The target is an acyl-CoA thioester hydrolase from Bacteroidota: MYPTLTEKANILVRFNEADPLGIVWHGHYIRYFEDGREAFGEKYGFRYLDIYNHGYSVPVVKVDCNYKRSLRYGDRVIVETTYINTRAAKLKFEYKLYNAATGELVADGSSMQVFLDVEANSLQLTLPPFFEQWKREHGQL

The starting design is a 65-residue minibinder: RLRVERDDQSLEEDGTFYIFPIDDDDNLDDYFEITREDGRFYVNFGDVRIPVSRANIEKLFDKYR

Backbone model:
Amino acid sequence: MYPTLTEKANILVRFNEADPLGIVWHGHYIRYFEDGREAFGEKYGFRYLDIYNHGYSVPVVKVDCNYKRSLRYGDRVIVETTYINTRAAKLKFEYKLYNAATGELVADGSSMQVFLDVEANSLQLTLPPFFEQWKREHGQL
Amino acid sequence: RLRVERDDQSLEEDGTFYIFPIDDDDNLDDYFEITREDGRFYVNFGDVRIPVSRANIEKLFDKYR
């Protein structure tokens, strides 16, 4: 019975993210996922810099996105980022993106990151001690 | 604790094997898929594979044995 860890970010769609018809190119949705992870990390003390200061980097190894509705320049996107606990030394998130004005779901998806030891540039197969402690502090063990 | 699936695989032979928590195999995200090819080890993520050392794999076995 793990408590749900989630956070929302409010992102303004910018002019350079849309085509001449004002429609956001699908690739920018992955950037919105990243913005969501940044907000999540800020809330739960798990920012990229926090992880790096413990000696690790967390590259994304898989991402998927289901596109449901267009976004237009000038829209605001609500990125809801939810941590999905795993027993392996992996970092999984799920995303739901909403148009802030209409409340409509515009996309959902997920991502998976792994831990690399920065100095050795090696993949970690066991939970880094700081991540194990973070899980304990947030009821994920 | 973890276990290697597919009893005929070992770290000494080429092949693909999985390391799971023993008491939970419902979530495929809870394991690493590892391939040994020409004496080199890789963790697989779909079509992408990342090199890992034998020492890192042995730490995993030692931690969860």

The target site centres on two loop stretches, Thr86 to Lys90 and Asn121 to Leu127, joined by Val61, Lys92, Met112, Val114, Leu116 and Glu132. All structures and outcomes here are computed, and none is measured. Every change is made in the binder.

## Trial 1

Q: The starting design has no reliable placement on the target, so its contacts are unknown. Do Asp24Gln in a loop and Ile57Tyr and Lys59Asn in the helix compromise binding?

A: Yes, predicted binding is compromised, and the start is kept. Placement remains uncertain, so contacts cannot say why.

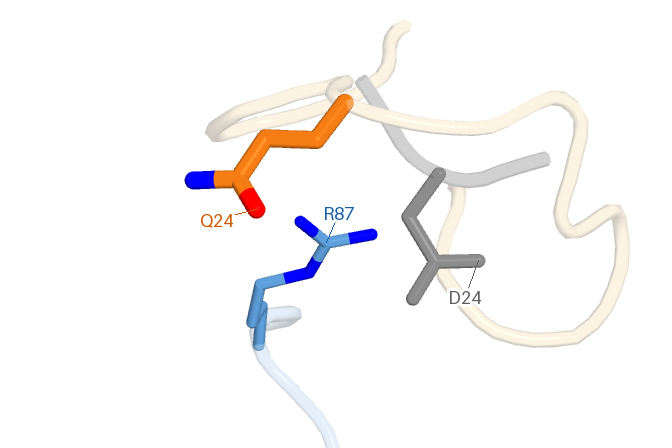
Asp24Gln near target Arg87, with the old side chain gray, the new one orange and the target blue. Dashes in these pictures mark polar contacts in a single prediction; a bond that most other predictions lack is treated as absent in the text.

## Trial 2

Q: Where does a variant with Asp29Gly in strand 3 and Asn56Tyr in the helix land relative to the start?

A: Below it in predicted binding, so both changes are dropped. There is again no trustworthy interface to interpret.

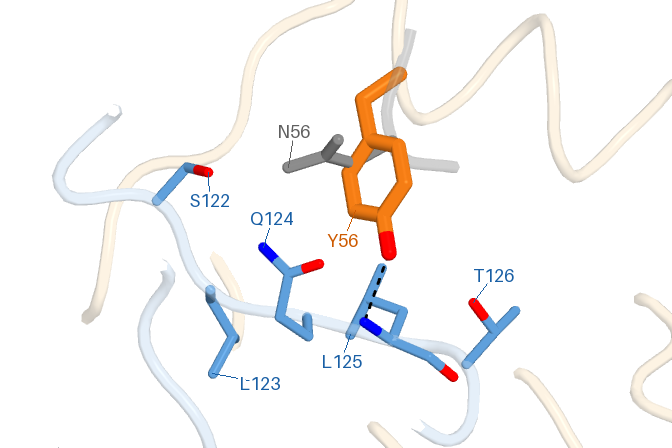
Asn56Tyr beside target Ser122 to Thr126.

## Trial 3

Q: What is the verdict on Asp24Ala in a loop with Leu60Ile in the helix?

A: Indifferent: no real change is predicted. The binder still lacks a settled position, and the start stays.

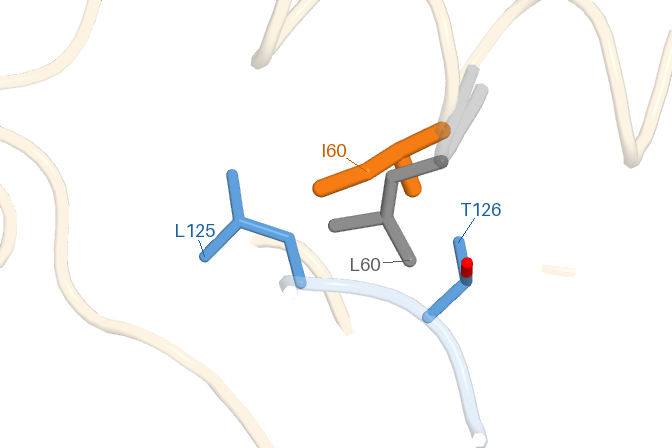
Leu60Ile with target Leu125 and Thr126.

## Trial 4

Q: Can you tell whether Tyr31Phe in strand 3 and Lys63Tyr in the helix do any damage?

A: Predicted binding likely holds. The docking is still unclear, and neither change is kept.

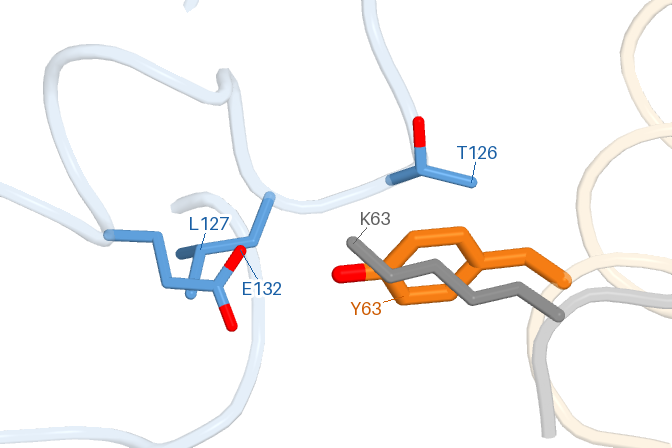
Lys63Tyr with target Thr126, Leu127 and Glu132.

## Trial 5

Q: Do Asp23Leu in a loop, Phe32Ser in strand 3 and Lys59Arg in the helix weaken binding?

A: Yes, in the prediction, and they are discarded. Losing an aromatic ring may matter, but there are no dependable contacts to confirm it.

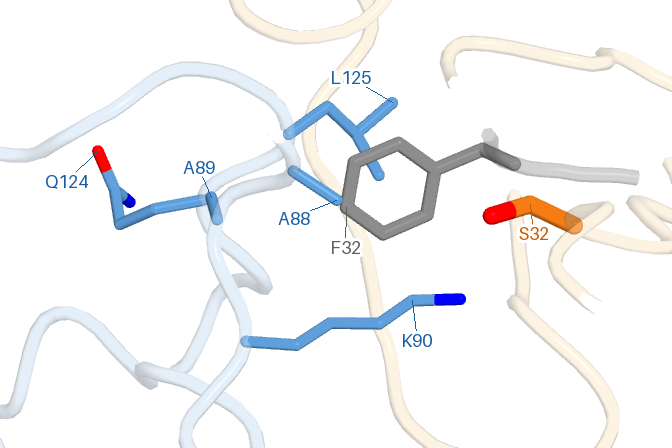
Phe32Ser near target Ala88, Ala89, Lys90 and Leu125.

## Trial 6

Q: Do Phe32Trp in strand 3 and Val52Thr in a loop compromise binding?

A: No, they are predicted to strengthen it, giving the best design so far. The binder now has a clear placement. Its Trp32 rests against target Ala88, Ala89, Lys90 and Leu125, while its Thr52 grazes target Leu125. The larger ring plausibly bridges the two target loops, though the changes are not tested separately.

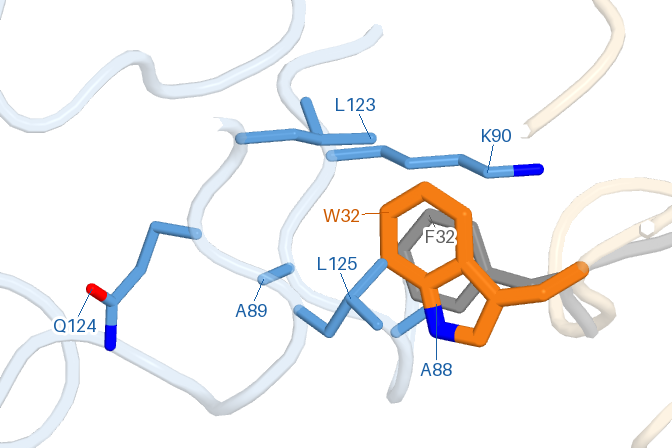
Phe32Trp with target Ala88 to Lys90 and Leu123 to Leu125.

## Trial 7

Q: Binder loop residue Asp24 has no lasting contact, while Asn56 hydrogen-bonds to the target's Leu123 backbone and leans on its Leu125. Where does Asp24Ser with Asn56Glu land relative to the best design so far?

A: On par in predicted binding, so neither is kept. Ser24 brushes target Arg87. Glu56 loses the hydrogen bond, but binder Trp32 gains one to the target's Leu125 backbone, perhaps compensating.

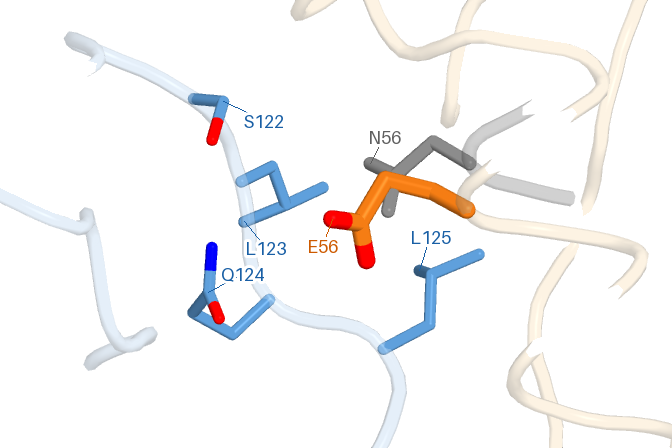
Asn56Glu beside target Ser122 to Leu125.

## Trial 8

Q: Binder Phe45, in strand 4, lies against target Val61 and Val114, and Tyr64, in the helix, skims target Thr126 and Leu127. What is the verdict on Phe45Asp with Tyr64Arg?

A: Unfavorable: predicted binding is weaker, and the pair is dropped. The binder loses its clear placement. A charged aspartate probably suits the two valines poorly, though Arg64 may contribute.

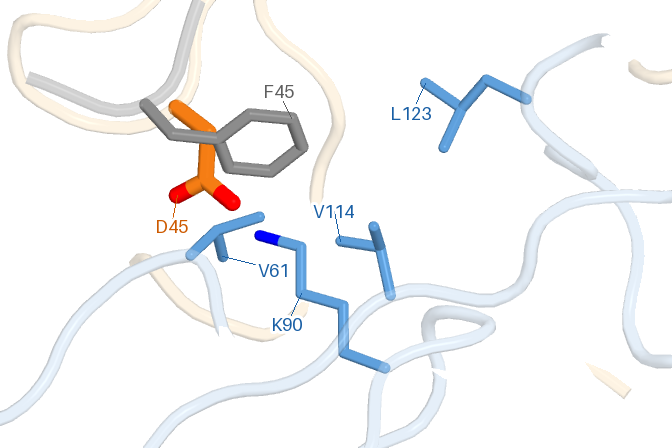
Phe45Asp with target Val61, Lys90, Val114 and Leu123.

## Trial 9

Q: Binder Pro21, in strand 2, sits against target Arg87, while binder loop residues Gln9 and Asp47 make no consistent contact. Would you expect Gln9Asp, Pro21Leu and Asp47Pro to damage the interface?

A: No, predicted binding benefits greatly, and all three are carried forward. Leu21 meets target Ala88, while Asp9 and Pro47 stay off the interface. Elsewhere, binder Leu2 reaches target Arg87, and target Leu123 gains packing from binder Trp32 and a backbone-to-backbone hydrogen bond with binder Pro51. The changes may together seat the strands better.

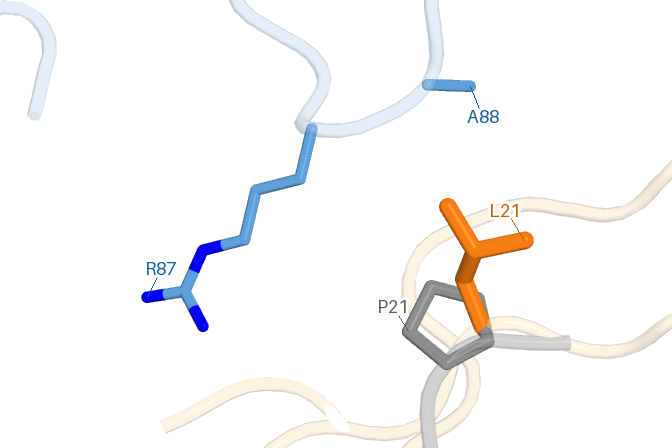
Pro21Leu with target Arg87 and Ala88.

## Trial 10

Q: Binder Asp30, in strand 3, forms salt bridges with target Lys90 and Lys92 and a hydrogen bond with target Thr86. Binder loop residue Asp23 just reaches target Arg87. Do Asp23Trp and Asp30Tyr weaken binding?

A: Yes, as modelled, and both are rejected. Trp23 lies against target Arg87 and Tyr30 keeps contact with target Ala88 and Lys90, but the salt bridges and hydrogen bond vanish. Binder Asp29 and Tyr31 also lose hydrogen bonds. Aromatic bulk seems a poor substitute for charge pairing here.

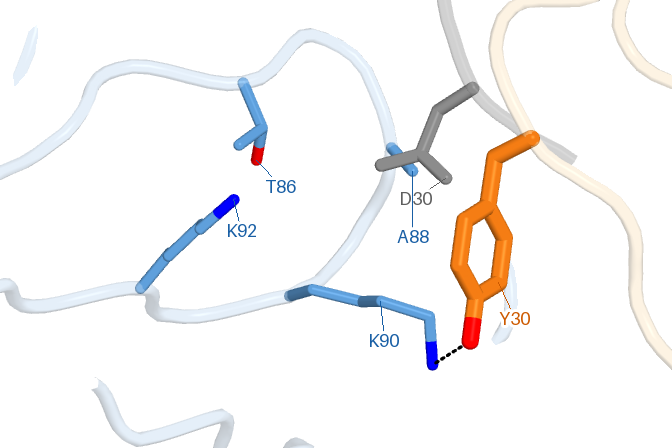
Asp30Tyr with target Thr86, Ala88, Lys90 and Lys92.

## Trial 11

Q: Binder Val43, in strand 4, rests on target Leu123, and Lys59, in the helix, grazes target Thr126. Do Val43Ile and Lys59Ser compromise binding?

A: Yes, predicted binding falls sharply, and neither is kept. Ile43 additionally reaches target Leu125, and Ser59 retains the glancing contact. However, target Leu123 loses its contacts with binder Trp32, Phe45 and Pro51. The bulkier isoleucine may crowd an already snug fit.

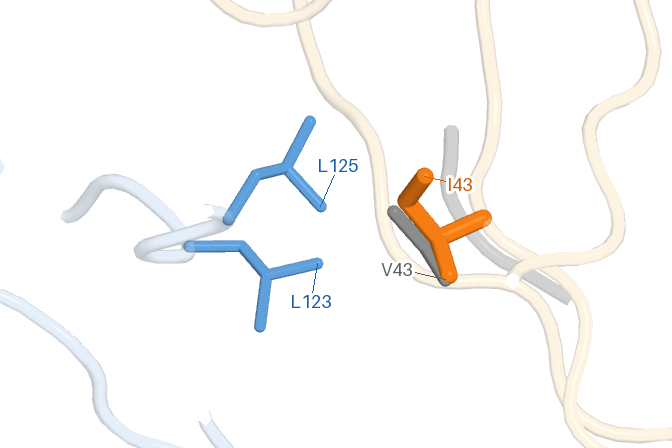
Val43Ile with target Leu123 and Leu125.

## Trial 12

Q: Binder Phe45 now contacts target Val61, Met112, Val114 and Leu123. Binder Asn56 hydrogen-bonds to the target's Ser122 and Leu123 backbone. Where does Phe45Trp with Asn56Met land?

A: Far below the best design so far in predicted binding, so it is discarded. Trp45 loses target Leu123, as do binder Trp32 and the hydrogen bond from binder Thr52. Met56 touches target Gln124 and Leu125 without hydrogen bonding. An oversized ring, lost polar contacts or both could be responsible.

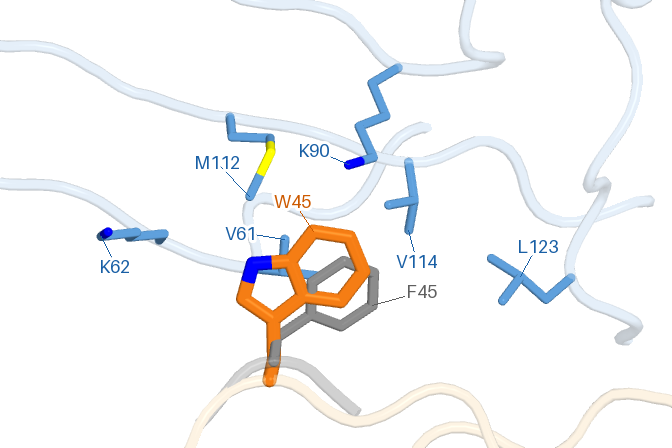
Phe45Trp among target Val61, Met112, Val114 and Leu123.

## Trial 13

Q: Binder Thr52 and Asn56 both hydrogen-bond to the target's Leu123 backbone. What is the verdict on Thr52Val with Asn56Glu?

A: Indifferent: predicted binding is about the same, and the pair is not adopted. Those bonds go, along with several other contacts to target Leu123. Val52 instead nestles against target Leu123 and Leu125, and Glu56 hydrogen-bonds to the latter's backbone, which may offset the losses.

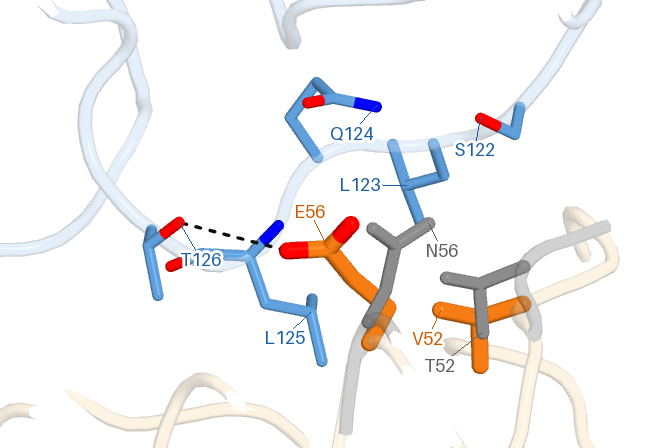
Asn56Glu and Thr52Val beside target Ser122 to Thr126.

## Trial 14

Q: Binder Trp32, Phe45 and Ile50, in strands 3, 4 and 5, all touch target Leu123. Can you tell whether Trp32Met, Phe45Gln and Ile50Val damage the interface?

A: Yes, predicted binding suffers badly, and all are dropped. No reliable placement remains. Removing both rings while shortening the isoleucine probably dismantles the hydrophobic centre, though each change's share is unknown.

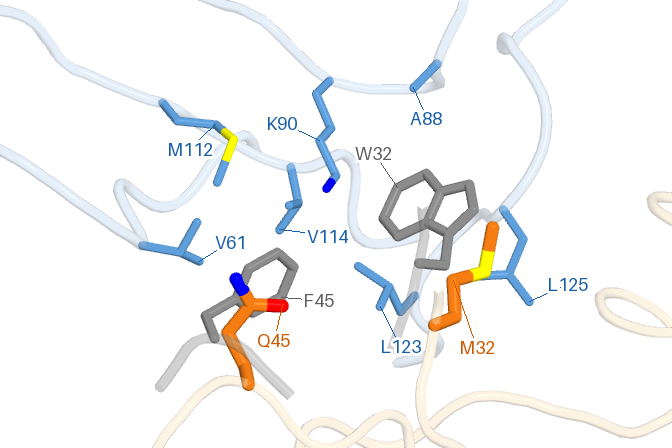
Trp32Met and Phe45Gln with target Val61, Lys90, Val114, Leu123 and Leu125.

## Trial 15

Q: Binder Ile34, in strand 3, only brushes target Leu125, and the binder's terminal Arg65 has no stable contact. Do Ile34Val and Arg65Gln weaken binding?

A: No, they strengthen predicted binding and are carried forward. Neither new residue holds a target contact, and binder Asn56 stops leaning on target Leu125, so the contacts do not explain the gain.

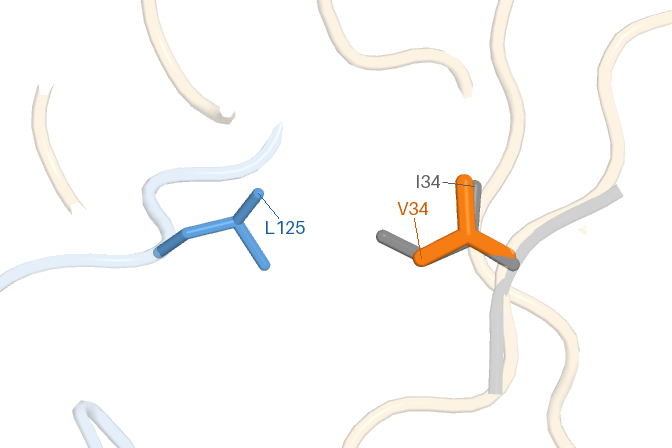
Ile34Val near target Leu125.

## Trial 16

Q: In strand 3, binder Asp29 hydrogen-bonds to the target's Thr86 and Arg87 backbone, while binder Trp32 spans both target loops. Do Asp29Leu and Trp32Tyr compromise binding?

A: Yes, computed binding is weaker, and neither is kept. Leu29 loses those bonds and merely skims target Arg87. Tyr32 hydrogen-bonds to the target's Ala89 backbone but gives up target Ala88 and Leu123. Either loss could account for the decline.

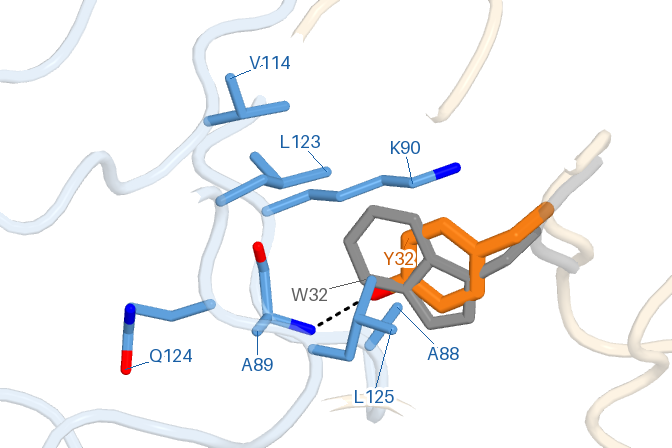
Trp32Tyr with target Ala88 to Lys90 and Leu123 to Leu125.

## What this target wants

The best design overall comes from trial 15: RLRVERDDDSLEEDGTFYIFLIDDDDNLDDYWEVTREDGRFYVNFGPVRIPTSRANIEKLFDKYQ

It carries Gln9Asp, Pro21Leu, Phe32Trp, Ile34Val, Asp47Pro, Val52Thr and Arg65Gln. Its interface is confidently modelled, and it is predicted to bind far better than the start.

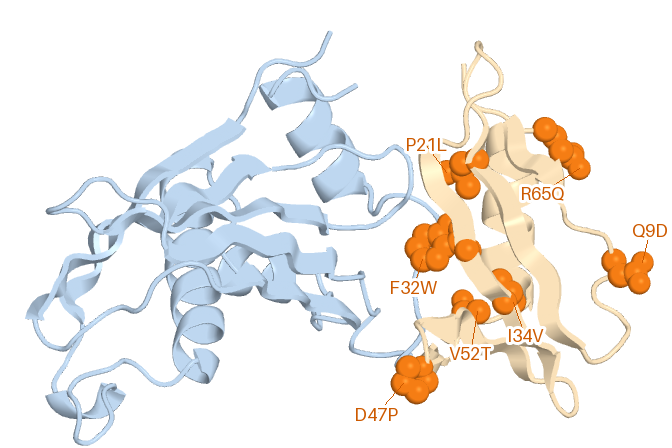
The final complex, with the target pale blue, the binder pale orange and side chains that differ from the start as orange spheres.

Because the changes come in groups, preferences at single positions are inferences. The predictions favor a closely fitted hydrophobic cluster around target Leu123: binder Trp32 bridging the loops, Phe45 covering target Val61, Met112 and Val114, and binder Val43 and Ile50 alongside. Binder Ile57 and Leu60 cover target Leu125, and binder Leu21 meets target Ala88.

Around that cluster, they favor aspartates at binder positions 29 and 30, facing target Thr86, Arg87, Lys90 and Lys92. The backbones of binder Tyr31 and Pro51 add hydrogen bonds, and binder Lys63 pairs with target Glu132. Binder Thr52 and Asn56 supply further hydrogen bonds, although valine and glutamate together do about as well.

The predictions argue against hydrophobic replacements for the two aspartates, smaller side chains at binder position 32, polar ones at 45, and extra bulk at 43 or 45.